# An antibody Fv on the helical face of a DUF3343 protein

The surface this antibody Fv covers is mostly helical, mixing aliphatic side chains with glutamines and charged residues. It belongs to the target, a DUF3343 domain-containing protein from Eubacteriales. All structures and binding effects described here are computed, not measured.

Target sequence: MDYYLAIYSSVTLATRVQRQLGYEGENVGMLHTPRSISKGGCSYALRFKKNKLPIVKKVSEQLGIKIKGIYKEIGNDCYKAYEQV

Starting Fv: VH: QVQLVQSGAEVKKPGASVKLSCKASGYNFLENAIHWVRQAPGQSLEWLGWIYPEDSHTQYSQKFQDRVTITRDTSARTSYMELSSLRSGDTAVYFCARDAPGSPFRPNKYWGKGTLVTVSS VL: DIQMTQSPDSLAVSLGERATINCKSSQSLLFSLRNRNYLAWYQQKPGQPPKVLIYWASTRASGVPDRFSASGSGTDFTLTISSLQAADVAVYYCHQYYSAPRTFGQGTKVEIK

Predicted structure:
């Protein structure tokens, strides 16, 4: 299953994007940014299937919220890695 | 009922700054973005930027980002717009407007009456 | 920045006749995944703030009379006043809220002929 992460600078911004996606009928996960792609500090990611990437980008743009990075989940159920897209 | 009450007219000299206010009532101030838009005499509307009062998150028009600052005071339920280094081309009516209910995917529905700023020497 | 160009700049129409205003954007305003155009029409009378008439290119805002209708998609949009009334004398603006900076057309002044 192809999952993507969109990284945001704070929980407040990630939550605002997640809430707006919910109003658009799109439910996405939220997690702390994985350590393998974190650049220090605590940041938050939204996790969603590949086909939701366009609306995640649009909602973020409409809210004036910058996506710090977009990563594709790679690997199997036991080990996950991330590739910047 | 949603209301946006703006501060009174200002007369400024070139090079000065102006700080305008927009007091909101009739809704939860934290829930909606406030936009600032100006209109020079006989001209079209020009978007300056917006603020989300919850966390002060802002976005500015690139044309103005070096000179405009939008802030808020949550206890006063008020947004402020400051424009620095004024020039005669900044003479305009400055409006505040609230983001539409339920999404930034709708245009502004609620507008203040506007504040005239005149820049003359 | 997305440029918005209206035509005509001014329009004189007899009472009860049809008024048509066109708007073109320099980029598409359509988000295809939702089939949603981020285009609005505003009416503005002297000394007043703008009033939204239409959003999402064709959806009439609450309280706006049926004589106002709008259509279009992508880059080409139209506002129609089917039977002009005296109260409709105003300047009309198209407005994109697809991306920042949110921009407006130059305006179309509608007068009674």
């Amino acid at each position: 299953m192809d999952y993507y992460l969109a990284i945001y600078s704070s929980v407040t911004l990630a939550t605002r994007v997640q809430r707006q996606l919910g109003y658009e009928g799109e439910n996405v996960g939220m997690l702390h940014t994985p350590r393998s792609i974190s650049k220090g500090g605590c940041s938050y990611a939204l996790r969603f299937k590949k086909n939701k990437l366009p609306i995640v980008k649009k909602v973020s743009e409409q809210l004036g919220i910058k996506i710090k990075g977009i990563y594709k989940e790679i690997g199997n159920d036991c080990y996950k890695a991330y590739e910047q897209v | 009922q949603v209301q946006l009450v703006q501060s009174g007219a200002e007369v400024k000299k070139p090079g000065a700054s102006v700080k305008l206010s927009c007091k909101a009532s009739g809704y939860n101030f934290l829930e909606n973005a406030i936009h600032w838009v100006r209109q020079a005499p006989g001209q079209s509307l020009e978007w300056l930027g917006w603020i989300y009062p919850e966390d002060s998150h802002t976005q500015y028009s690139q044309k103005f980002q070096d000179r405009v600052t939008i802030t808020r005071d949550t206890s006063a339920r008020t947004s402020y717009m400051e424009l620095s280094s004024l020039r005669s081309g900044d003479t305009a009516v400055y409006f505040c407007a609230r983001d539409a209910p339920g999404s930034p995917f709708r245009p502004n529905k609620y507008w203040g009456k506007g504040t005239l700023v005149t820049v003359s020497s | 920045d997305i440029q918005m160009t209206q035509s005509p700049d001014s329009l004189a129409v007899s009472l009860g006749e049809r008024a048509t205003i066109n708007c073109k954007s320099s980029q598409s305003l359509l988000f295809s995944l939702r089939n949603r155009n981020y285009l609005a029409w505003y009416q503005q009378k002297p000394g007043q703030p703008p009033k939204v008439l239409i959003y999402w290119a064709s959806t009439r805002a609450s309280g706006v009379p049926d004589r106002f209708s709008a259509s279009g998609s992508g880059t080409d949009f139209t506002l129609t006043i089917s039977s002009l009334q005296a109260a409709d004398v105003a300047v009309y603006y198209c407005h994109q809220y697809y991306s920042a900076p949110r921009t407006f057309g130059q305006g179309t002044k509608v007068e009674i002929k």

Binder residues carry H: or L: for the heavy or light chain, each numbered sequentially. Target residues have no prefix.

Initially, CDR-H2 pairs H:Glu54 and H:Asp55 with Arg16 and sets aromatic rings against Leu63. CDR-H3 reaches from Gln20 to Gln62. The light chain covers Pro54, Ile55, Lys58 and Gln62, while its arginines meet Glu24 and Glu26. Each variant is built on and compared with the parent sequence, meaning the best design so far.

## The loops around Arg16, Gln62 and Leu63

H:H57W + H:P101K is predicted to impair binding severely. In CDR-H2, H:His57 rests on Leu13 and hydrogen-bonds to the Gly64 backbone, whereas H:Pro101 in CDR-H3 has no lasting contact. The variant cannot be placed reliably, so its contacts are unknown.

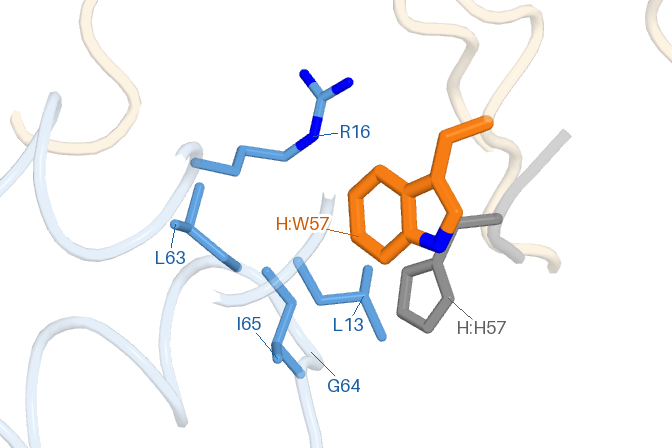
H:H57W beside Leu13 and Gly64, with the old side chain gray, the new one orange and target residues blue. In every panel, a dashed line is a polar contact in that particular model; the description keeps to bonds found in a majority of the models.

H:G102R + H:F105S + L:Y38Q underperforms badly in silico, with no dependable pose. H:Gly102 only grazes the target, but H:Phe105 lies against Gln20, Glu24, Val59 and Gln62, and L:Tyr38 against Lys58 and Gln62. Exchanging both rings for polar groups plausibly removes central packing.

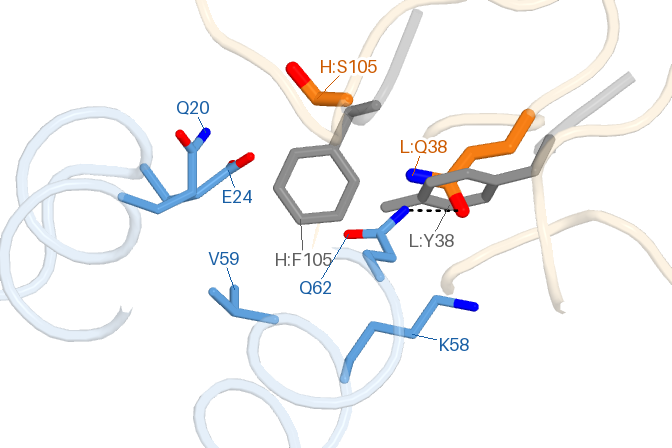
H:F105S + L:Y38Q among Gln20, Glu24, Lys58, Val59 and Gln62.

With H:D55Y + L:F31I + L:Y98H, predicted binding falls sharply and the pose is uncertain. Tyrosine cannot reproduce the salt bridge from H:Asp55 to Arg16, and both light-chain replacements alter rings that lean on Lys58.

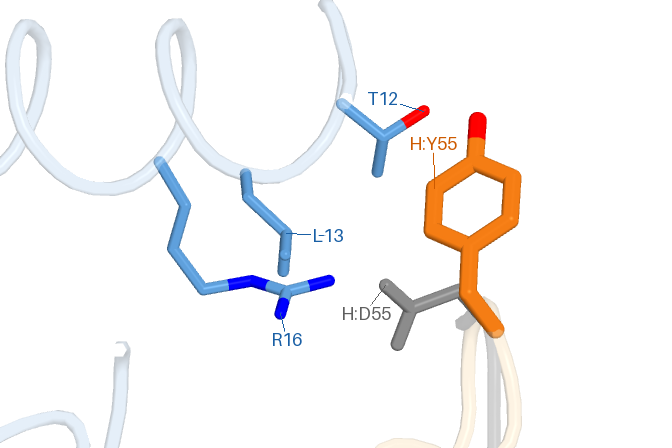
H:D55Y near Thr12, Leu13 and Arg16, with the variant overlaid on the parent's pose.

H:Y52Q + H:E54D underperforms in silico. H:Tyr52 packs against Arg16 and Leu63, and H:Glu54 pairs with Arg16. Their smaller successors meet Leu13 instead, with H:Asp54 hydrogen-bonding to Ser10. H:Trp50 also leaves Gln62 and Leu63 for Gly64, suggesting that CDR-H2 slips along the surface.

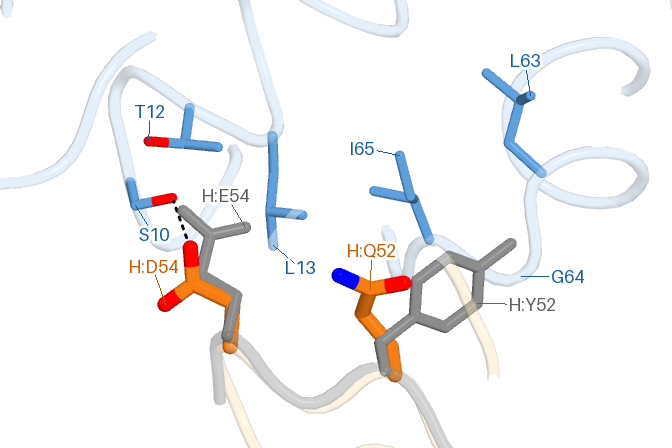
H:Y52Q + H:E54D near Ser10, Leu13 and Leu63, with the parent overlaid on the new pose.

H:P104N + L:Y38W is predicted to improve binding and becomes the parent sequence. H:Asn104 merely brushes Gln20, giving up proline's packing there and on Leu63, which H:Phe105 now reaches. L:Trp38 keeps tyrosine's partners, Lys58 and Gln62. Its broader ring may cover their methylene groups better, though either replacement could account for the gain.

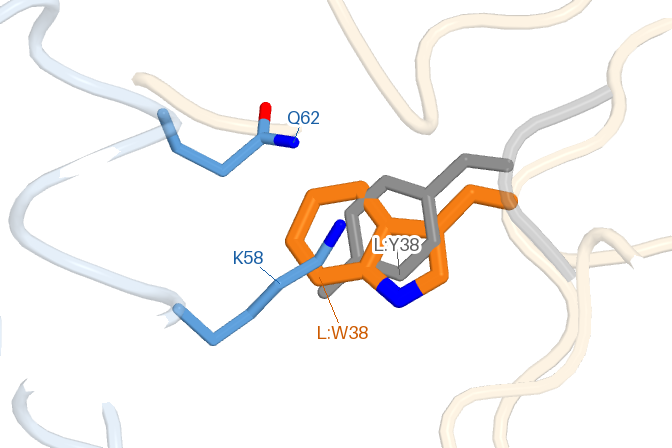
L:Y38W against Lys58 and Gln62.

## Aromatic residues in CDR-H2 and the light chain

H:W50D + H:Y52D + L:Y98G greatly impairs predicted binding, and no credible pose emerges. In the parent sequence, these rings cover Leu63, Arg16 and Lys58, respectively. Short carboxylates and glycine offer little comparable surface.

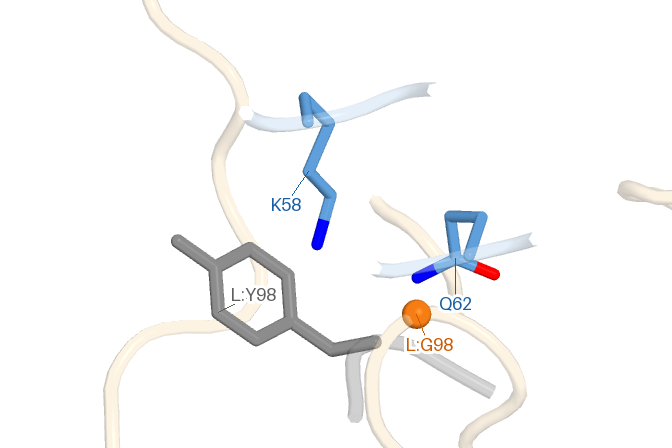
L:Y98G near Lys58 and Gln62, with the variant overlaid on the parent's pose.

H:H57V + L:F31M + L:Y97T underperforms by a wide margin in silico, leaving its placement unresolved. Valine lacks histidine's means of hydrogen-bonding to Gly64, and flexible methionine replaces a flat ring over Pro54, Ile55 and Lys58. L:Tyr97 bonds to Gln62 through its backbone, so any effect there is probably indirect.

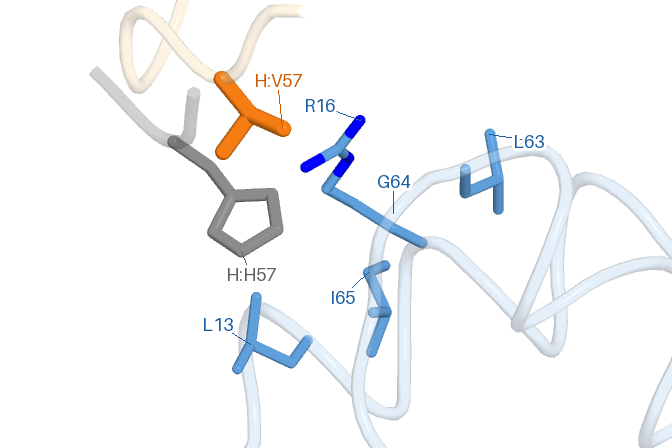
H:H57V beside Leu13, Gly64 and Ile65.

For L:F31Y + L:Y97L + L:Y98F, the prediction is much weaker binding, without a trustworthy pose. A hydroxyl is added to the ring facing Pro54 and Ile55, and the CDR-L3 tyrosines whose backbones hold Lys58 and Gln62 both change. These contacts do not readily explain so large a loss.

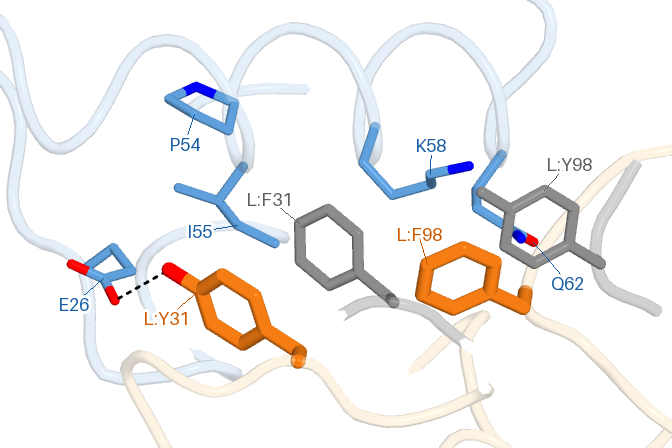
L:F31Y + L:Y98F around Pro54, Ile55, Lys58 and Gln62.

H:Y52F + L:W38Y is predicted to impair binding heavily. H:Phe52 stays on Arg16 and adds Leu63, but loses tyrosine's hydrogen bond to Arg19. L:Tyr38 retains Lys58 without reaching Gln62, and the backbone bond from L:Tyr98 to Gln62 disappears too. A looser hold on that glutamine may contribute.

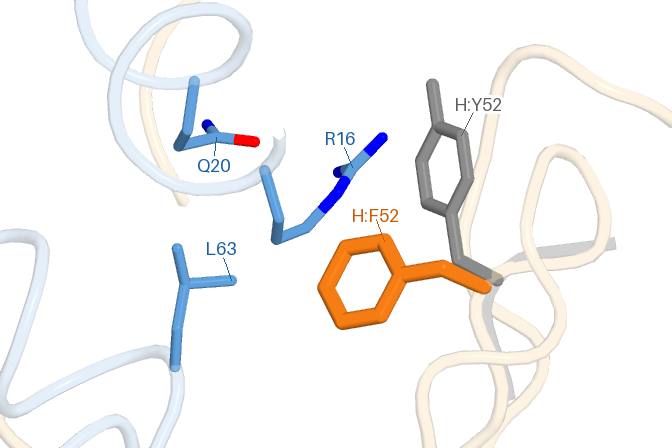
H:Y52F near Arg16, Gln20 and Leu63, with the parent overlaid on the new pose.

## Glu24 and the neighboring surface

L:R36L + L:S99Y falls far below the parent sequence in silico and has no well-defined pose. Leucine removes the charge that pairs L:Arg36 with Glu24, while tyrosine adds bulk where L:Ser99 just skims Glu61 and Gln62.

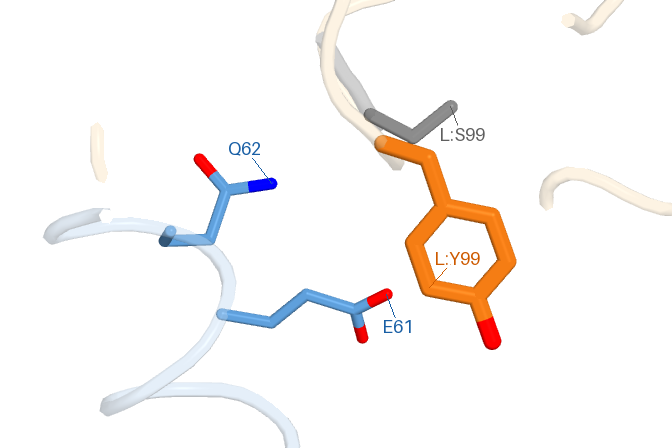
L:S99Y beside Glu61 and Gln62.

H:E54D + L:R36Q + L:Y97V is expected to impair binding. H:Asp54 preserves the salt bridges to Arg16 and Arg19, and L:Val97 the backbone bond to Gln62. Neutral L:Gln36, however, releases Glu24, and H:His57 loses its Leu13 packing and Gly64 bond. Either loss could matter.

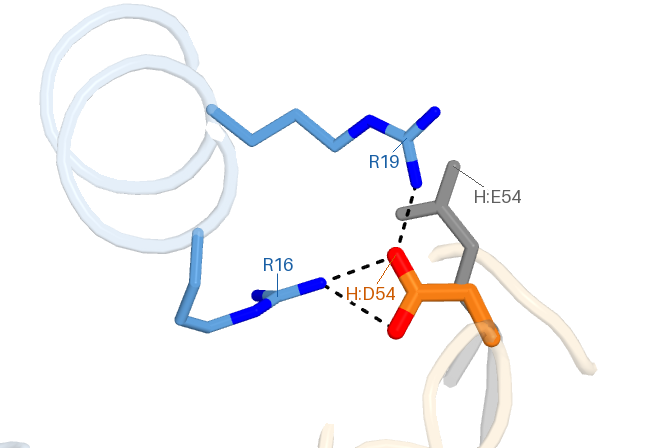
H:E54D with Arg16 and Arg19, with the parent overlaid on the new pose.

H:Y52F + H:F105L + L:L33S outperforms the parent sequence in silico and takes its place. H:Phe52 again trades the Arg19 bond for Leu63 packing. H:Leu105 keeps Gln20 and Gln62, exchanging Val59 and Leu63 for Glu24. L:Ser33 largely withdraws from Pro54, while neighboring L:Arg34 gains a salt bridge to Glu24. Smaller side chains may let these loops settle around that glutamate, but no replacement is isolated, and H:Y52F has now accompanied both a loss and a gain.

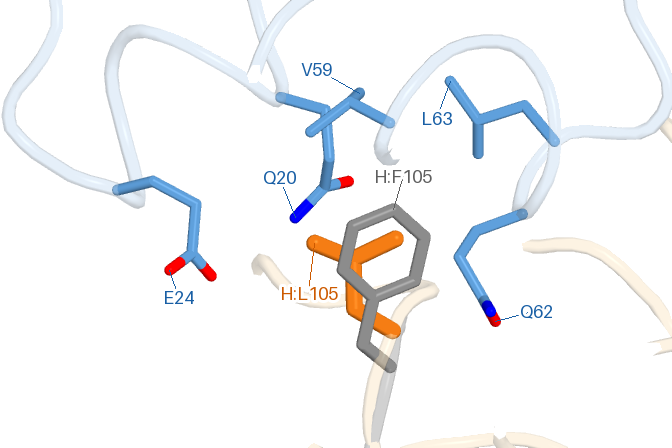
H:F105L among Gln20, Glu24, Val59, Gln62 and Leu63.

## The Gly64 loop and the flanks of CDR-H3

H:H57Y + L:W38Y underperforms in silico. H:Tyr57 hydrogen-bonds to the backbone of Leu63 instead of Gly64, and packs against Leu13, Arg16 and Ile65. L:Tyr38 keeps tryptophan's partners, yet L:Arg36 and H:Leu105 both lose Glu24, suggesting a wider shift.

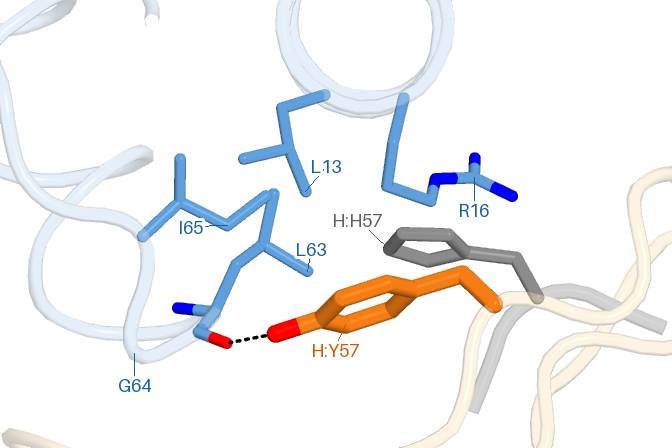
H:H57Y near Leu13, Arg16, Leu63 and Gly64, with the parent overlaid on the new pose.

A steep drop in predicted binding follows H:H57W + H:R106L. A bulkier ring replaces histidine at Leu13 and Gly64, and CDR-H3 loses an arginine with no persistent target contact. The pose is too uncertain to show a cause.

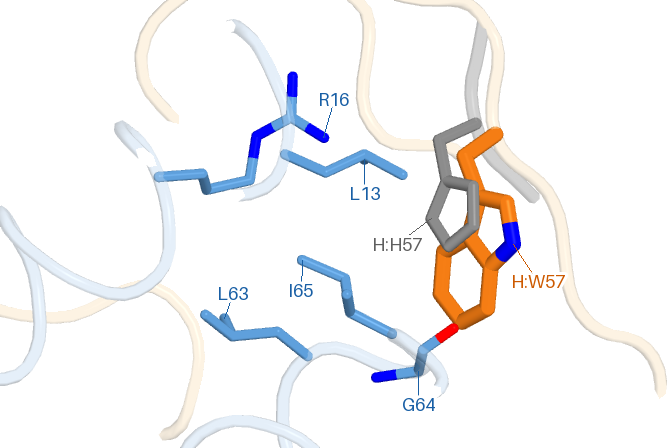
H:H57W near Leu13 and Gly64, with the variant overlaid on the parent's pose.

H:H57W + H:G102K + H:N104P strongly underperforms in silico. H:Trp57 preserves histidine's contacts, and H:Lys102 packs against Tyr23, which glycine only grazes. H:Pro104 rests on Gln20 and Tyr23 but lacks the backbone hydrogen bond from H:Asn104 to Gln20, a possible cost.

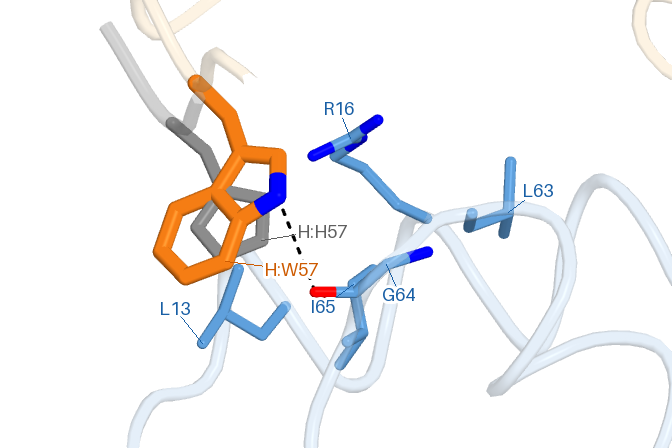
H:H57W beside Leu13, Leu63 and Gly64.

H:H57W + H:G102K + H:R106L is predicted to impair binding greatly. Tryptophan keeps Leu13 and Gly64 and adds Ile65. H:Lys102, like glycine, hardly meets the target, and H:Leu106 is as unengaged as arginine. The contacts leave this result unexplained.

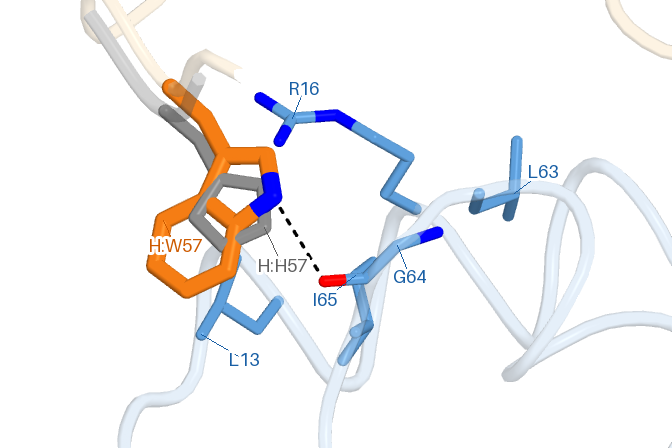
H:H57W among Leu13, Gly64 and Ile65.

H:H57W + H:P101K + H:N104P underperforms severely in silico. The hydrogen bond from H:57 moves from the Gly64 backbone to that of Leu63, H:Lys101 brushes Tyr23, and H:Pro104 exchanges the Gln20 bond for Leu63 packing. L:Arg34 also loses its salt bridge to Glu24, so rearranged polar contacts may contribute.

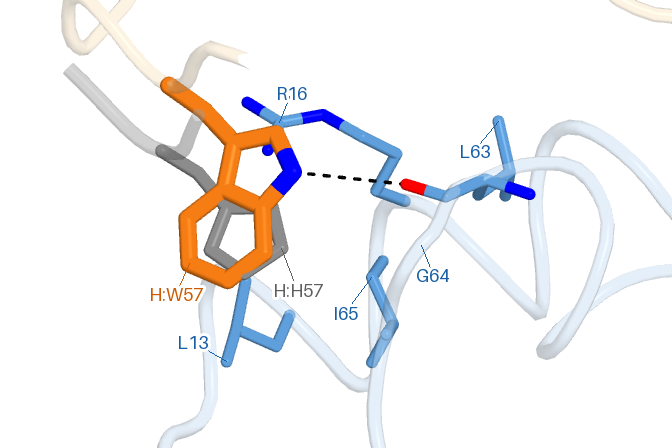
H:H57W beside Leu13, Leu63 and Ile65.

## The interface as a whole

The best design carries H:Y52F + H:P104N + H:F105L + L:L33S + L:Y38W. It far outperforms the starting Fv in silico, and its interface is predicted with confidence.

Final Fv: VH: QVQLVQSGAEVKKPGASVKLSCKASGYNFLENAIHWVRQAPGQSLEWLGWIFPEDSHTQYSQKFQDRVTITRDTSARTSYMELSSLRSGDTAVYFCARDAPGSNLRPNKYWGKGTLVTVSS VL: DIQMTQSPDSLAVSLGERATINCKSSQSLLFSSRNRNWLAWYQQKPGQPPKVLIYWASTRASGVPDRFSASGSGTDFTLTISSLQAADVAVYYCHQYYSAPRTFGQGTKVEIK

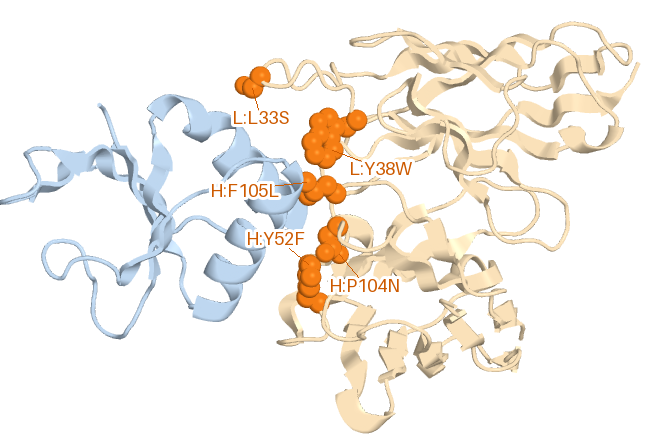
The final complex, with the target pale blue, the binder pale orange and side chains that differ from the start as orange spheres.

The predictions favor a binder that matches the target's charges and covers the surface between them. Acidic H:Glu54 and H:Asp55 face Arg16, while L:Arg34 and L:Arg36 face the acidic patch at Glu24 and Glu26. Aromatic H:Trp50 and H:Phe52 cover Leu63, and L:Phe31, L:Trp38 and L:Tyr98 surround Lys58. Gln62 is held by L:Trp38, hydrophobic H:Leu105 and the backbone of L:Tyr97. Compact H:His57 bonds to the Gly64 backbone, and the backbone of H:Asn104 bonds to Gln20.

They disfavor combinations that exchange central rings for small polar groups, remove the charge at H:55 or L:36, replace H:His57, or add basic residues at H:101 or H:102. Because every variant changes several positions, these preferences apply more firmly to the combinations than to any single side chain.